# Editing an antibody against a LisH domain-containing protein

The surface covered by this antibody Fv lay mostly along one helix of its target, a LisH domain-containing protein from Tritrichomonadida, and on the loops at either end of that helix. It mixed acidic, basic and aromatic side chains.

Target sequence: MEFLTGFIQSTQQSVVDGAQELAEEKNIKQKIFNEAQEYAQLIANHIKNPDSKPPPEFPPLPLDTDNDLIEYYFVLDFLESIGLKFSPTIFRYETQRTNEFVDRAFIRDSLNLRSYDKTPLLVQLIEEIRKSQEK

Starting heavy and light variable domains: VH: EVQLLESGGGLVQPGGSLRLSCAASGFTSGDKVLAWVRQAPGKGLEWVSLLRVDFDQIYYADSVKGRFTISRDNSKNTLFLQMNRLRVEDTAVYFCVRRSYIHGRENFLWGRGTLVTVSS VL: DIQMTQSPSTLSASVGDRVTMTCRASQTINNELAWYQQKPGKAPKLLIYQASRLHSGIPSRFSGSGSGTEFTLTISSLQPDDVATYYCQQDVEGYTFGLGTKVEIK

The two are predicted to dock like this:
Amino acid sequence: MEFLTGFIQSTQQSVVDGAQELAEEKNIKQKIFNEAQEYAQLIANHIKNPDSKPPPEFPPLPLDTDNDLIEYYFVLDFLESIGLKFSPTIFRYETQRTNEFVDRAFIRDSLNLRSYDKTPLLVQLIEEIRKSQEK
Amino acid sequence: EVQLLESGGGLVQPGGSLRLSCAASGFTSGDKVLAWVRQAPGKGLEWVSLLRVDFDQIYYADSVKGRFTISRDNSKNTLFLQMNRLRVEDTAVYFCVRRSYIHGRENFLWGRGTLVTVSS
Amino acid sequence: DIQMTQSPSTLSASVGDRVTMTCRASQTINNELAWYQQKPGKAPKLLIYQASRLHSGIPSRFSGSGSGTEFTLTISSLQPDDVATYYCQQDVEGYTFGLGTKVEIK
């Protein structure tokens, strides 16, 4: 229980910190805090008793086409490339893809961008667009 | 389940030619890379050639450049390897490999291989 | 071409042991590395792709780690069925394989 309680509190704090950046009014902050507490309680109850009601999950993001996957990987790559500490994890969590990594081989095979270095995918795409505009 | 079926292997004299074929036994879509990989008896794996499907970009290992040609038919899931001026060191089992992406997951499909023996 | 160096060339361990093997690329390949298992007379079987992603149907005792130029395959508890040769492969430029690590039971 101690490890699990620590995990839940860390998750709540991450959500609370992000929401506080977005909220300017006390009422909005209180609503977000209350929702986080309710969600944390559902998680704790489900871990104690796996037969209990599971917490509500975020709706899964439908990634049905190659273009959907390309978009997902570009966003994830961008978030990681600018050094954000929490956003990539939250993005994975909210899209129900907690184990996802940017599949640069897929991007290389689909868009002919480089996979072998860490140049951000969006930077590479902008470079290619500017080249085609110069003729 | 999809299986890759290689054919066209056999015994050939040095300097001779063979054409390997690789056909899917079922429907496949979303292929991004088609490749040939070989393994000499008792040795490790060595890539031979690959084709990046969406861009028609072809790559060859240095050991086979100028002698081997990878291709595919226009409307079928058949990959070919034309092997010319064969040498004894080309003796190997040749595997067909397909890399595809199905529901956002990489799928590497390998055939069972076909044996090519180059000797007098 | 990117060269892949595997070590050790042969590894002997007992059933239940934690087994590790390494792969080094001659230049950065980011995370574009796959691990294969091959038993005699069989085609290679994909274990790990993208350095650390477990392929469908592969037991969870297999895991991969690393990025850039240094990569590790780990078998957390060696089983008799794991006796095989293991190859790493980069897929950035061509499909270059290492020379393999042969795993044996003592």
């Amino acid at each position: 229980m101690e490890f699990l309680t620590g995990f839940i509190q860390s998750t709540q704090q991450s959500v609370v910190d992000g929401a506080q950046e977005l909220a300017e009014e006390k009422n909005i902050k209180q609503k977000i805090f209350n929702e986080a507490q309710e969600y944390a309680q559902l998680i704790a109850n489900h871990i104690k008793n796996p037969d209990s009601k599971p917490p509500p999950e975020f709706p899964p993001l439908p990634l049905d086409t190659d273009n959907d996957l390309i978009e997902y990987y570009f966003v994830l790559d961008f978030l990681e490339s600018i050094g954000l500490k929490f956003s990539p994890t939250i993005f994975r969590y909210e899209t129900q893809r907690t184990n996802e990594f940017v599949d640069r081989a897929f991007i290389r095979d689909s868009l002919n961008l480089r996979s072998y270095d860490k140049t951000p995918l969006l930077v590479q795409l902008i470079e290619e667009i500017r080249k085609s505009q110069e003729k | 389940e999809v299986q890759l079926l290689e054919s066209g292997g056999g015994l050939v004299q040095p300097g001779g030619s063979l054409r390997l074929s690789c056909a899917a036994s079922g429907f496949t879509s979303g292929d991004k890379v088609l490749a040939w990989v070989r393994q000499a008896p008792g040795k490790g794996l060595e890539w031979v050639s690959l084709l990046r499907v969406d861009f028609d970009q072809i790559y060859y290992a240095d050991s086979v450049k100028g002698r081997f040609t990878i291709s595919r038919d226009n409307s079928k899931n058949t990959l070919f390897l034309q092997m010319n001026r064969l040498r004894v060191e080309d003796t190997a089992v040749y595997f067909c490999v397909r890399r595809s992406y199905i529901h956002g997951r990489e799928n590497f499909l390998w055939g069972r291989g076909t044996l090519v023996t180059v000797s007098s | 071409d990117i060269q892949m160096t595997q070590s050790p060339s042969t590894l002997s361990a007992s059933v239940g042991d934690r087994v590790t093997m390494t792969c080094r690329a001659s230049q950065t390949i980011n995370n574009e590395l796959a691990w294969y298992q091959q038993k005699p007379g069989k085609a290679p079987k994909l274990l790990i792709y993208q350095a650390s992603r477990l392929h469908s149907g592969i037991p969870s005792r297999f895991s991969g780690s690393g990025s850039g130029t240094e990569f590790t395959l780990t078998i957390s508890s060696l089983q008799p069925d794991d006796v095989a040769t293991y190859y790493c492969q980069q897929d950035v430029e061509g499909y270059t394989f290492g020379l393999g690590t042969k795993v044996e039971i003592k």

Residues were numbered sequentially along each chain, without an antibody numbering scheme. The target helix ran from about R104 to L111, with N99 to D103 in the loop before it and N112 to K118 in the loop after it.

All structures and outcomes were computed rather than measured, with each edit's effect inferred from a predicted complex. Every round began from the current lead, the best design up to that point. The first lead was the starting antibody, which could not be placed on the target with confidence.

## Light CDR1, heavy CDR2 and light CDR3

Round 1 tried light N30M, an edit predicted to compromise binding. It exchanged a small amide in CDR1 for a longer, nonpolar side chain. Neither version had a reliable pose, so contacts could not explain the result, and the edit was dropped.

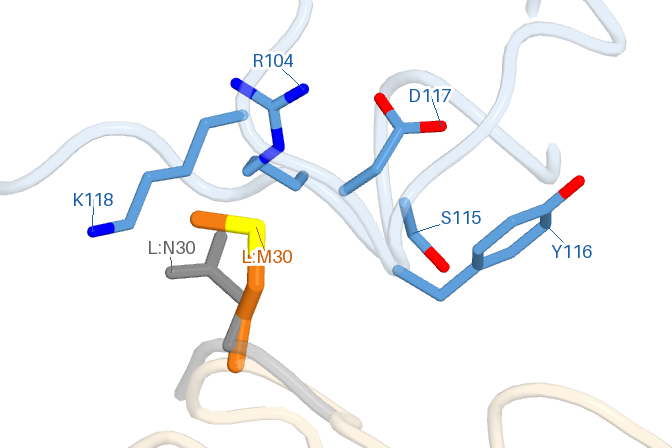
Light N30M with target R104 and S115 to K118, showing the old side chain in gray, the new one in orange and target residues in blue. These views use one predicted model apiece and draw its polar contacts as dashes; only those that persist from model to model count as bonds in the text.

Round 2 made the edit heavy F55Y, and the predicted outcome was a decline in binding. Tyrosine added only a hydroxyl to this CDR2 ring, but the placement was too uncertain to show why that mattered. Phenylalanine stayed.

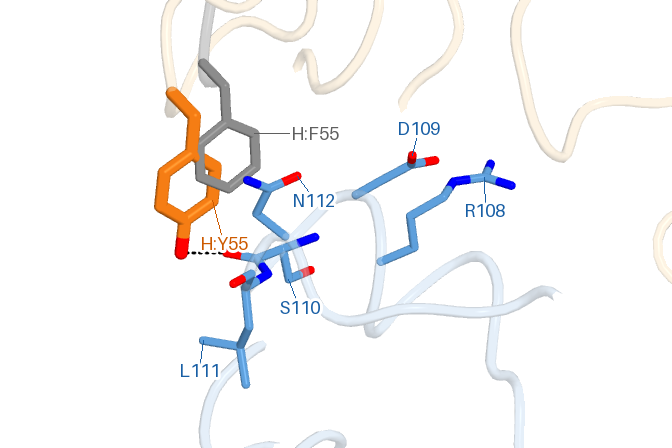
Heavy F55Y beside target R108 to N112.

In round 3, the binder with heavy R52Q and heavy F55S was expected to bind less avidly than the current lead. CDR2 lost a positive charge and an aromatic ring at once. With no dependable structure and neither edit tried alone, the cause remained open, and both were discarded.

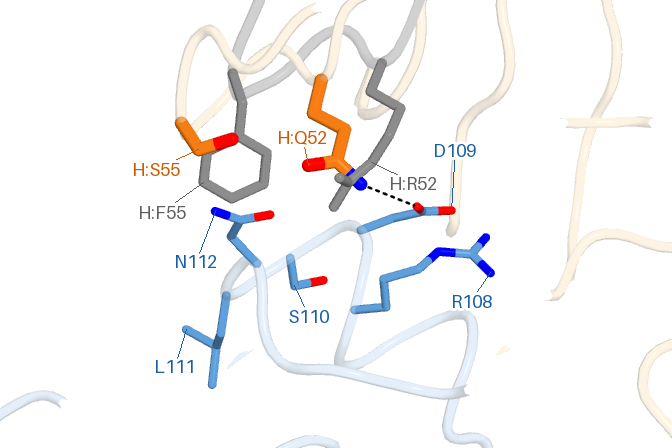
Heavy R52Q and F55S with target R108 to N112.

The short version for round 4, heavy D54K with light V92I: a prediction of worse binding. The first edit reversed a charge in heavy CDR2, and the second lengthened a branched side chain in light CDR3. No trustworthy contacts emerged to explain the loss, and the pair was set aside.

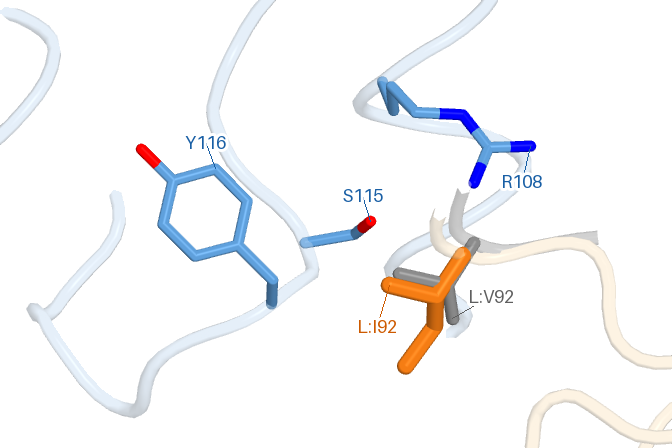
Light V92I near target R108, S115 and Y116, with the old binder laid onto the new pose.

Round 5 considered heavy D54K with heavy Q57N. Relative to the current lead, predicted affinity was lowered. This time the charge reversal came with a shortened amide in the same loop, and the pose was again unresolved. Heavy D54K was a suspect, having appeared in two losing pairs, but it was never tested alone. Neither edit was kept.

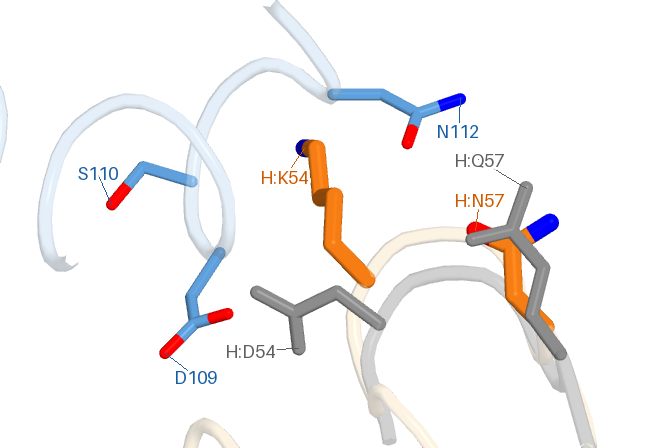
Heavy D54K and Q57N with target D109, S110 and N112.

## The loop leading into the target helix

Round 6 introduced light S52A and light R53M, which together were expected to leave binding about the same. The current lead offered no reliable contacts for comparison. In the edited CDR2, light A52 made no consistent contact, while light M53 lay against target F101, a natural partner for a flexible, nonpolar side chain. The starting design remained the current lead.

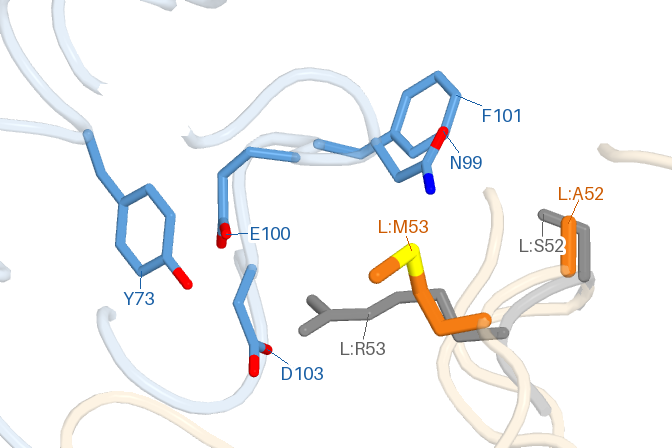
Light S52A and R53M with target Y73, N99, E100, F101 and D103.

Round 7 made the edit heavy E106S in CDR3, and the computed outcome was an improvement in binding. The glutamate version had no settled placement, whereas the serine version was positioned with heavy S106 just grazing target D103. So faint a contact suggested that the benefit came from removing a larger, negative side chain near an acidic residue. This design became the current lead.

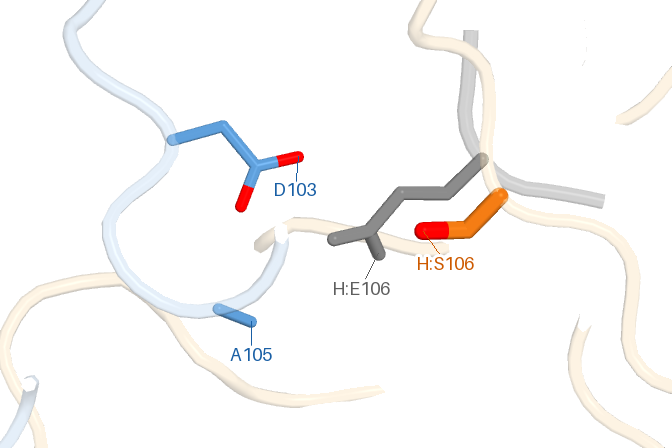
Heavy E106S beside target D103 and A105.

## The target helix and the loop beyond it

In round 8, the binder with heavy Y101E and light T28R was predicted to bind far less avidly than the current lead. Heavy Y101, in CDR3, had rested against target F106 and D109, hydrogen bonding to D109 and the backbone of A105. Light T28, in CDR1, had made no lasting contact.

After the edits, the antibody could no longer be placed reliably. Replacing a well-packed ring with an acid beside target D109 was the likelier cause, although the paired edits could not establish that. Both were rejected.

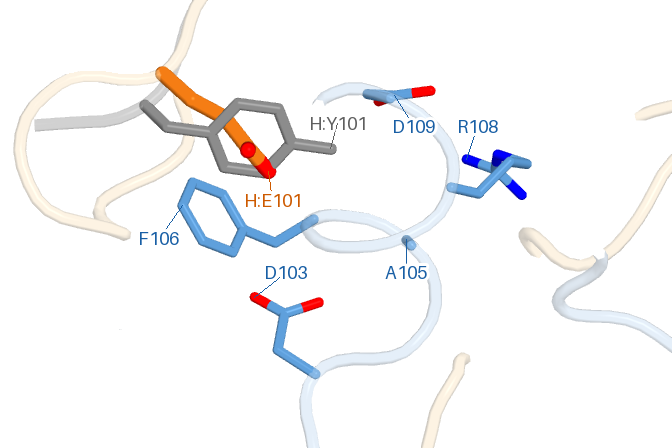
Heavy Y101E with target D103, A105, F106, R108 and D109.

The short version for round 9, heavy F55N: weaker binding was predicted. The phenylalanine had covered target S110, L111 and N112 at the end of the helix, while the small, polar asparagine found no steady partner. Hydrogen bonds from heavy R52 to the target R108 backbone and from heavy Q57 to target N112 also disappeared, as did the salt bridge between light E32 and target R108.

New contacts formed with target A105, D109 and Y116 but apparently did not compensate. The ring seemed to help seat the wider interface, and it was retained.

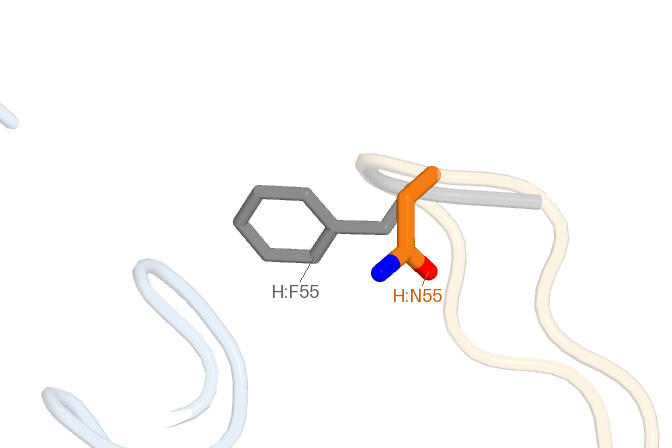
Heavy F55N, with the old binder laid onto the new pose and no target residue close enough to draw.

Round 10 considered light N30M together with light D91Y, and modelled affinity rose above that of the current lead. At light position 30, a hydrogen bond to the target S115 backbone gave way to packing against target Y116 and K118. Light position 91 kept its backbone hydrogen bond to target R108, and its new ring settled on target A105. Meanwhile, heavy Y101 lost its bond to the target A105 backbone and its packing on target D109.

The added nonpolar contact plausibly outweighed those losses. Light N30M alone had fared worse in round 1, but in a different background, so neither edit could take sole credit. Both were carried forward.

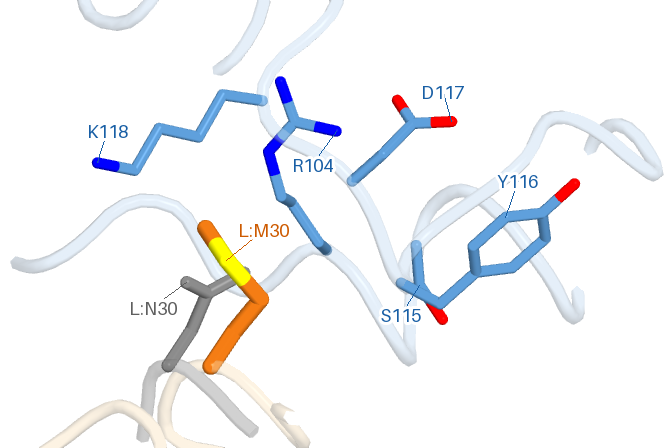
Light N30M with target R104, S115, Y116, D117 and K118.

Round 11 tried heavy R52Y, which was predicted to leave binding essentially untouched. The arginine had formed a salt bridge with target D109 and hydrogen bonds to target N112 and the R108 backbone, but it also pressed against the like-charged R108. Tyrosine simply leaned on target D109.

Elsewhere, heavy K32 gained contacts with target F106 and S110, heavy D54 came close to the similarly acidic target D66, and light CDR2 lost contacts with target E100, V102 and D103. Gains and losses appeared to cancel, and arginine stayed.

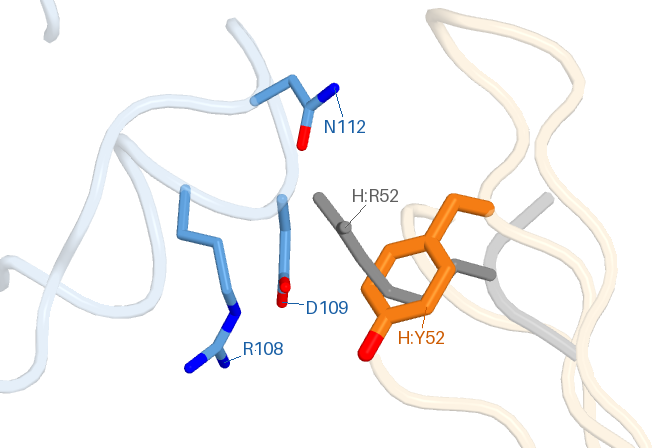
Heavy R52Y beside target R108, D109 and N112.

## Light CDR2 and target F101

Round 12 made the edit light Q50Y, and the predicted result was better binding. Glutamine had touched target D103 and hydrogen bonded to the target V102 backbone. Tyrosine preserved both interactions and added packing against target F101, which probably explained its advantage: it offered an aromatic face as well as a polar group.

Heavy K32 also reached target F106, and heavy Y101 engaged target D103. Heavy R52 lost its packing on target R108, and light R53 lost its salt bridge to target E100. The edit joined the current lead.

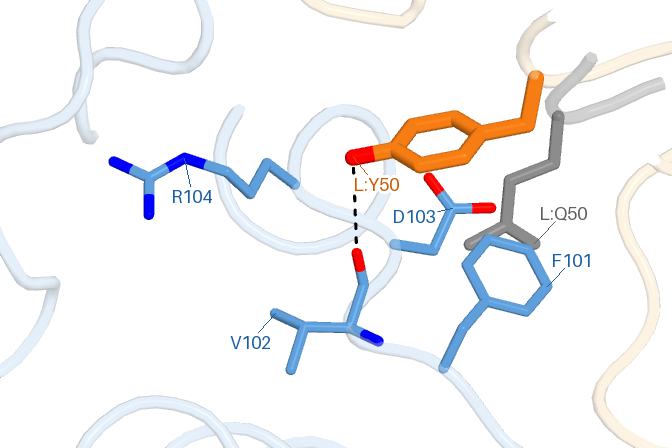
Light Q50Y with target F101 to R104.

In round 13, the binder with light R53T was expected to hold the target less tightly than the current lead. Arginine had lain against target F101 while hydrogen bonding to the target N99 backbone, but threonine only brushed F101. Heavy K32 left target F106, and heavy Y101 traded its contacts with target D103 for a hydrogen bond to target D109.

Methionine had also reached target F101 in the neutral pair of round 6, so length may have mattered more than charge here. Arginine was kept.

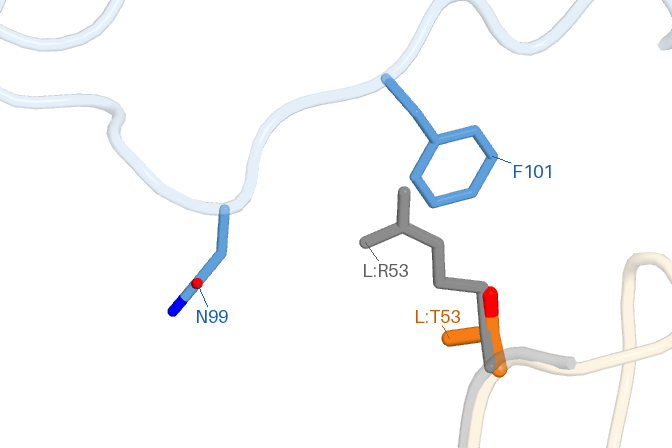
Light R53T beside target N99 and F101.

## Around target R108 and N112

The short version for round 14, light V92I: better binding was expected. The backbone hydrogen bond from this position to target R108 persisted, and the longer isoleucine now reached target Y116. That packing seemed to outweigh the loss of the salt bridge from heavy R52 to target D109 and of contacts between heavy Y101 and target D103.

The edit was adopted. It had been part of a losing pair in round 4, where its partner or the earlier background may have hidden its value.

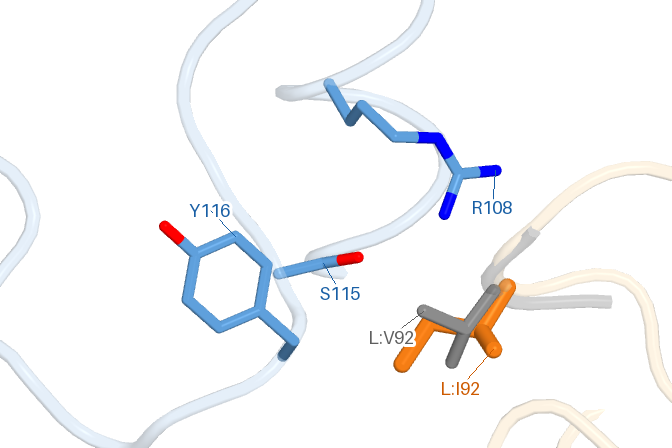
Light V92I with target R108, S115 and Y116.

Round 15 considered heavy F55L, and computed affinity fell relative to the current lead. Phenylalanine had spanned target S110, L111 and N112, whereas leucine touched D109 and N112. The salt bridge from heavy R52 to target D109 returned without rescuing the design. Hydrophobicity alone appeared insufficient, and the edit was dropped. Together with the earlier tyrosine and asparagine results, this suggested a preference for a flat ring without a polar tip.

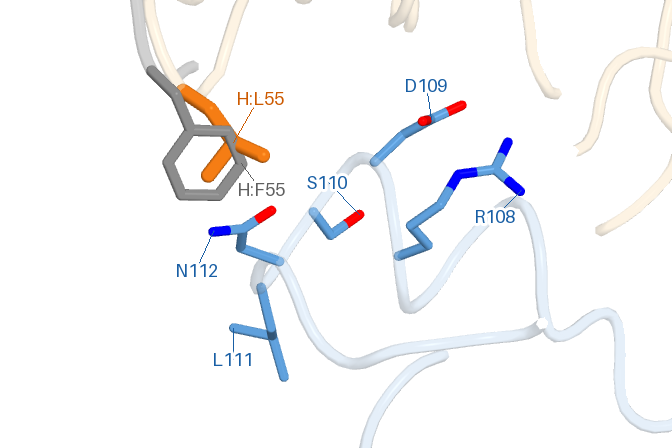
Heavy F55L beside target R108 to N112.

## The whole interface

The best design came from round 14 and carried heavy E106S with light N30M, Q50Y, D91Y and V92I. It was predicted to bind far better than the starting antibody, through a confidently modelled interface.

Final sequences: VH: EVQLLESGGGLVQPGGSLRLSCAASGFTSGDKVLAWVRQAPGKGLEWVSLLRVDFDQIYYADSVKGRFTISRDNSKNTLFLQMNRLRVEDTAVYFCVRRSYIHGRSNFLWGRGTLVTVSS VL: DIQMTQSPSTLSASVGDRVTMTCRASQTIMNELAWYQQKPGKAPKLLIYYASRLHSGIPSRFSGSGSGTEFTLTISSLQPDDVATYYCQQYIEGYTFGLGTKVEIK

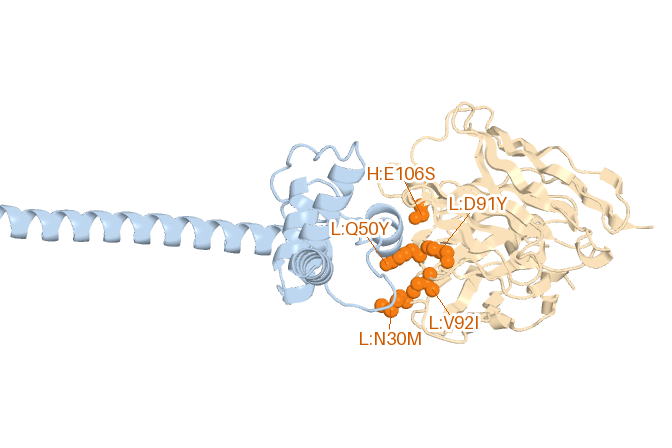
The final complex, with the target in pale blue, the binder in pale orange and side chains that differ from the start as orange spheres.

On the heavy chain, the predictions favored F55 over target S110 to N112, and Y101 against target F106 with a hydrogen bond to D109. They preferred a small, neutral serine at heavy 106, near target D103. Heavy K32 and R99 formed salt bridges with target D66 and D109 respectively, though neither was edited. Heavy 52 accepted arginine or tyrosine.

On the light chain, they favored Y50 and a long side chain at 53 around target F101, supported by framework Y49. They also favored nonpolar I92 against target Y116 and, as a pair, M30 on target Y116 to K118 and Y91 on target A105. Target R108 was held by a salt bridge from light E32 and by the backbones of light 91 and 92.

The predictions argued against replacing heavy F55 or shortening light R53 and, less certainly, against an acid at heavy 101 or a lysine at heavy 54. Overall, they favored added packing on the target's aromatic residues, with acidic side chains kept away from target D103 and D109.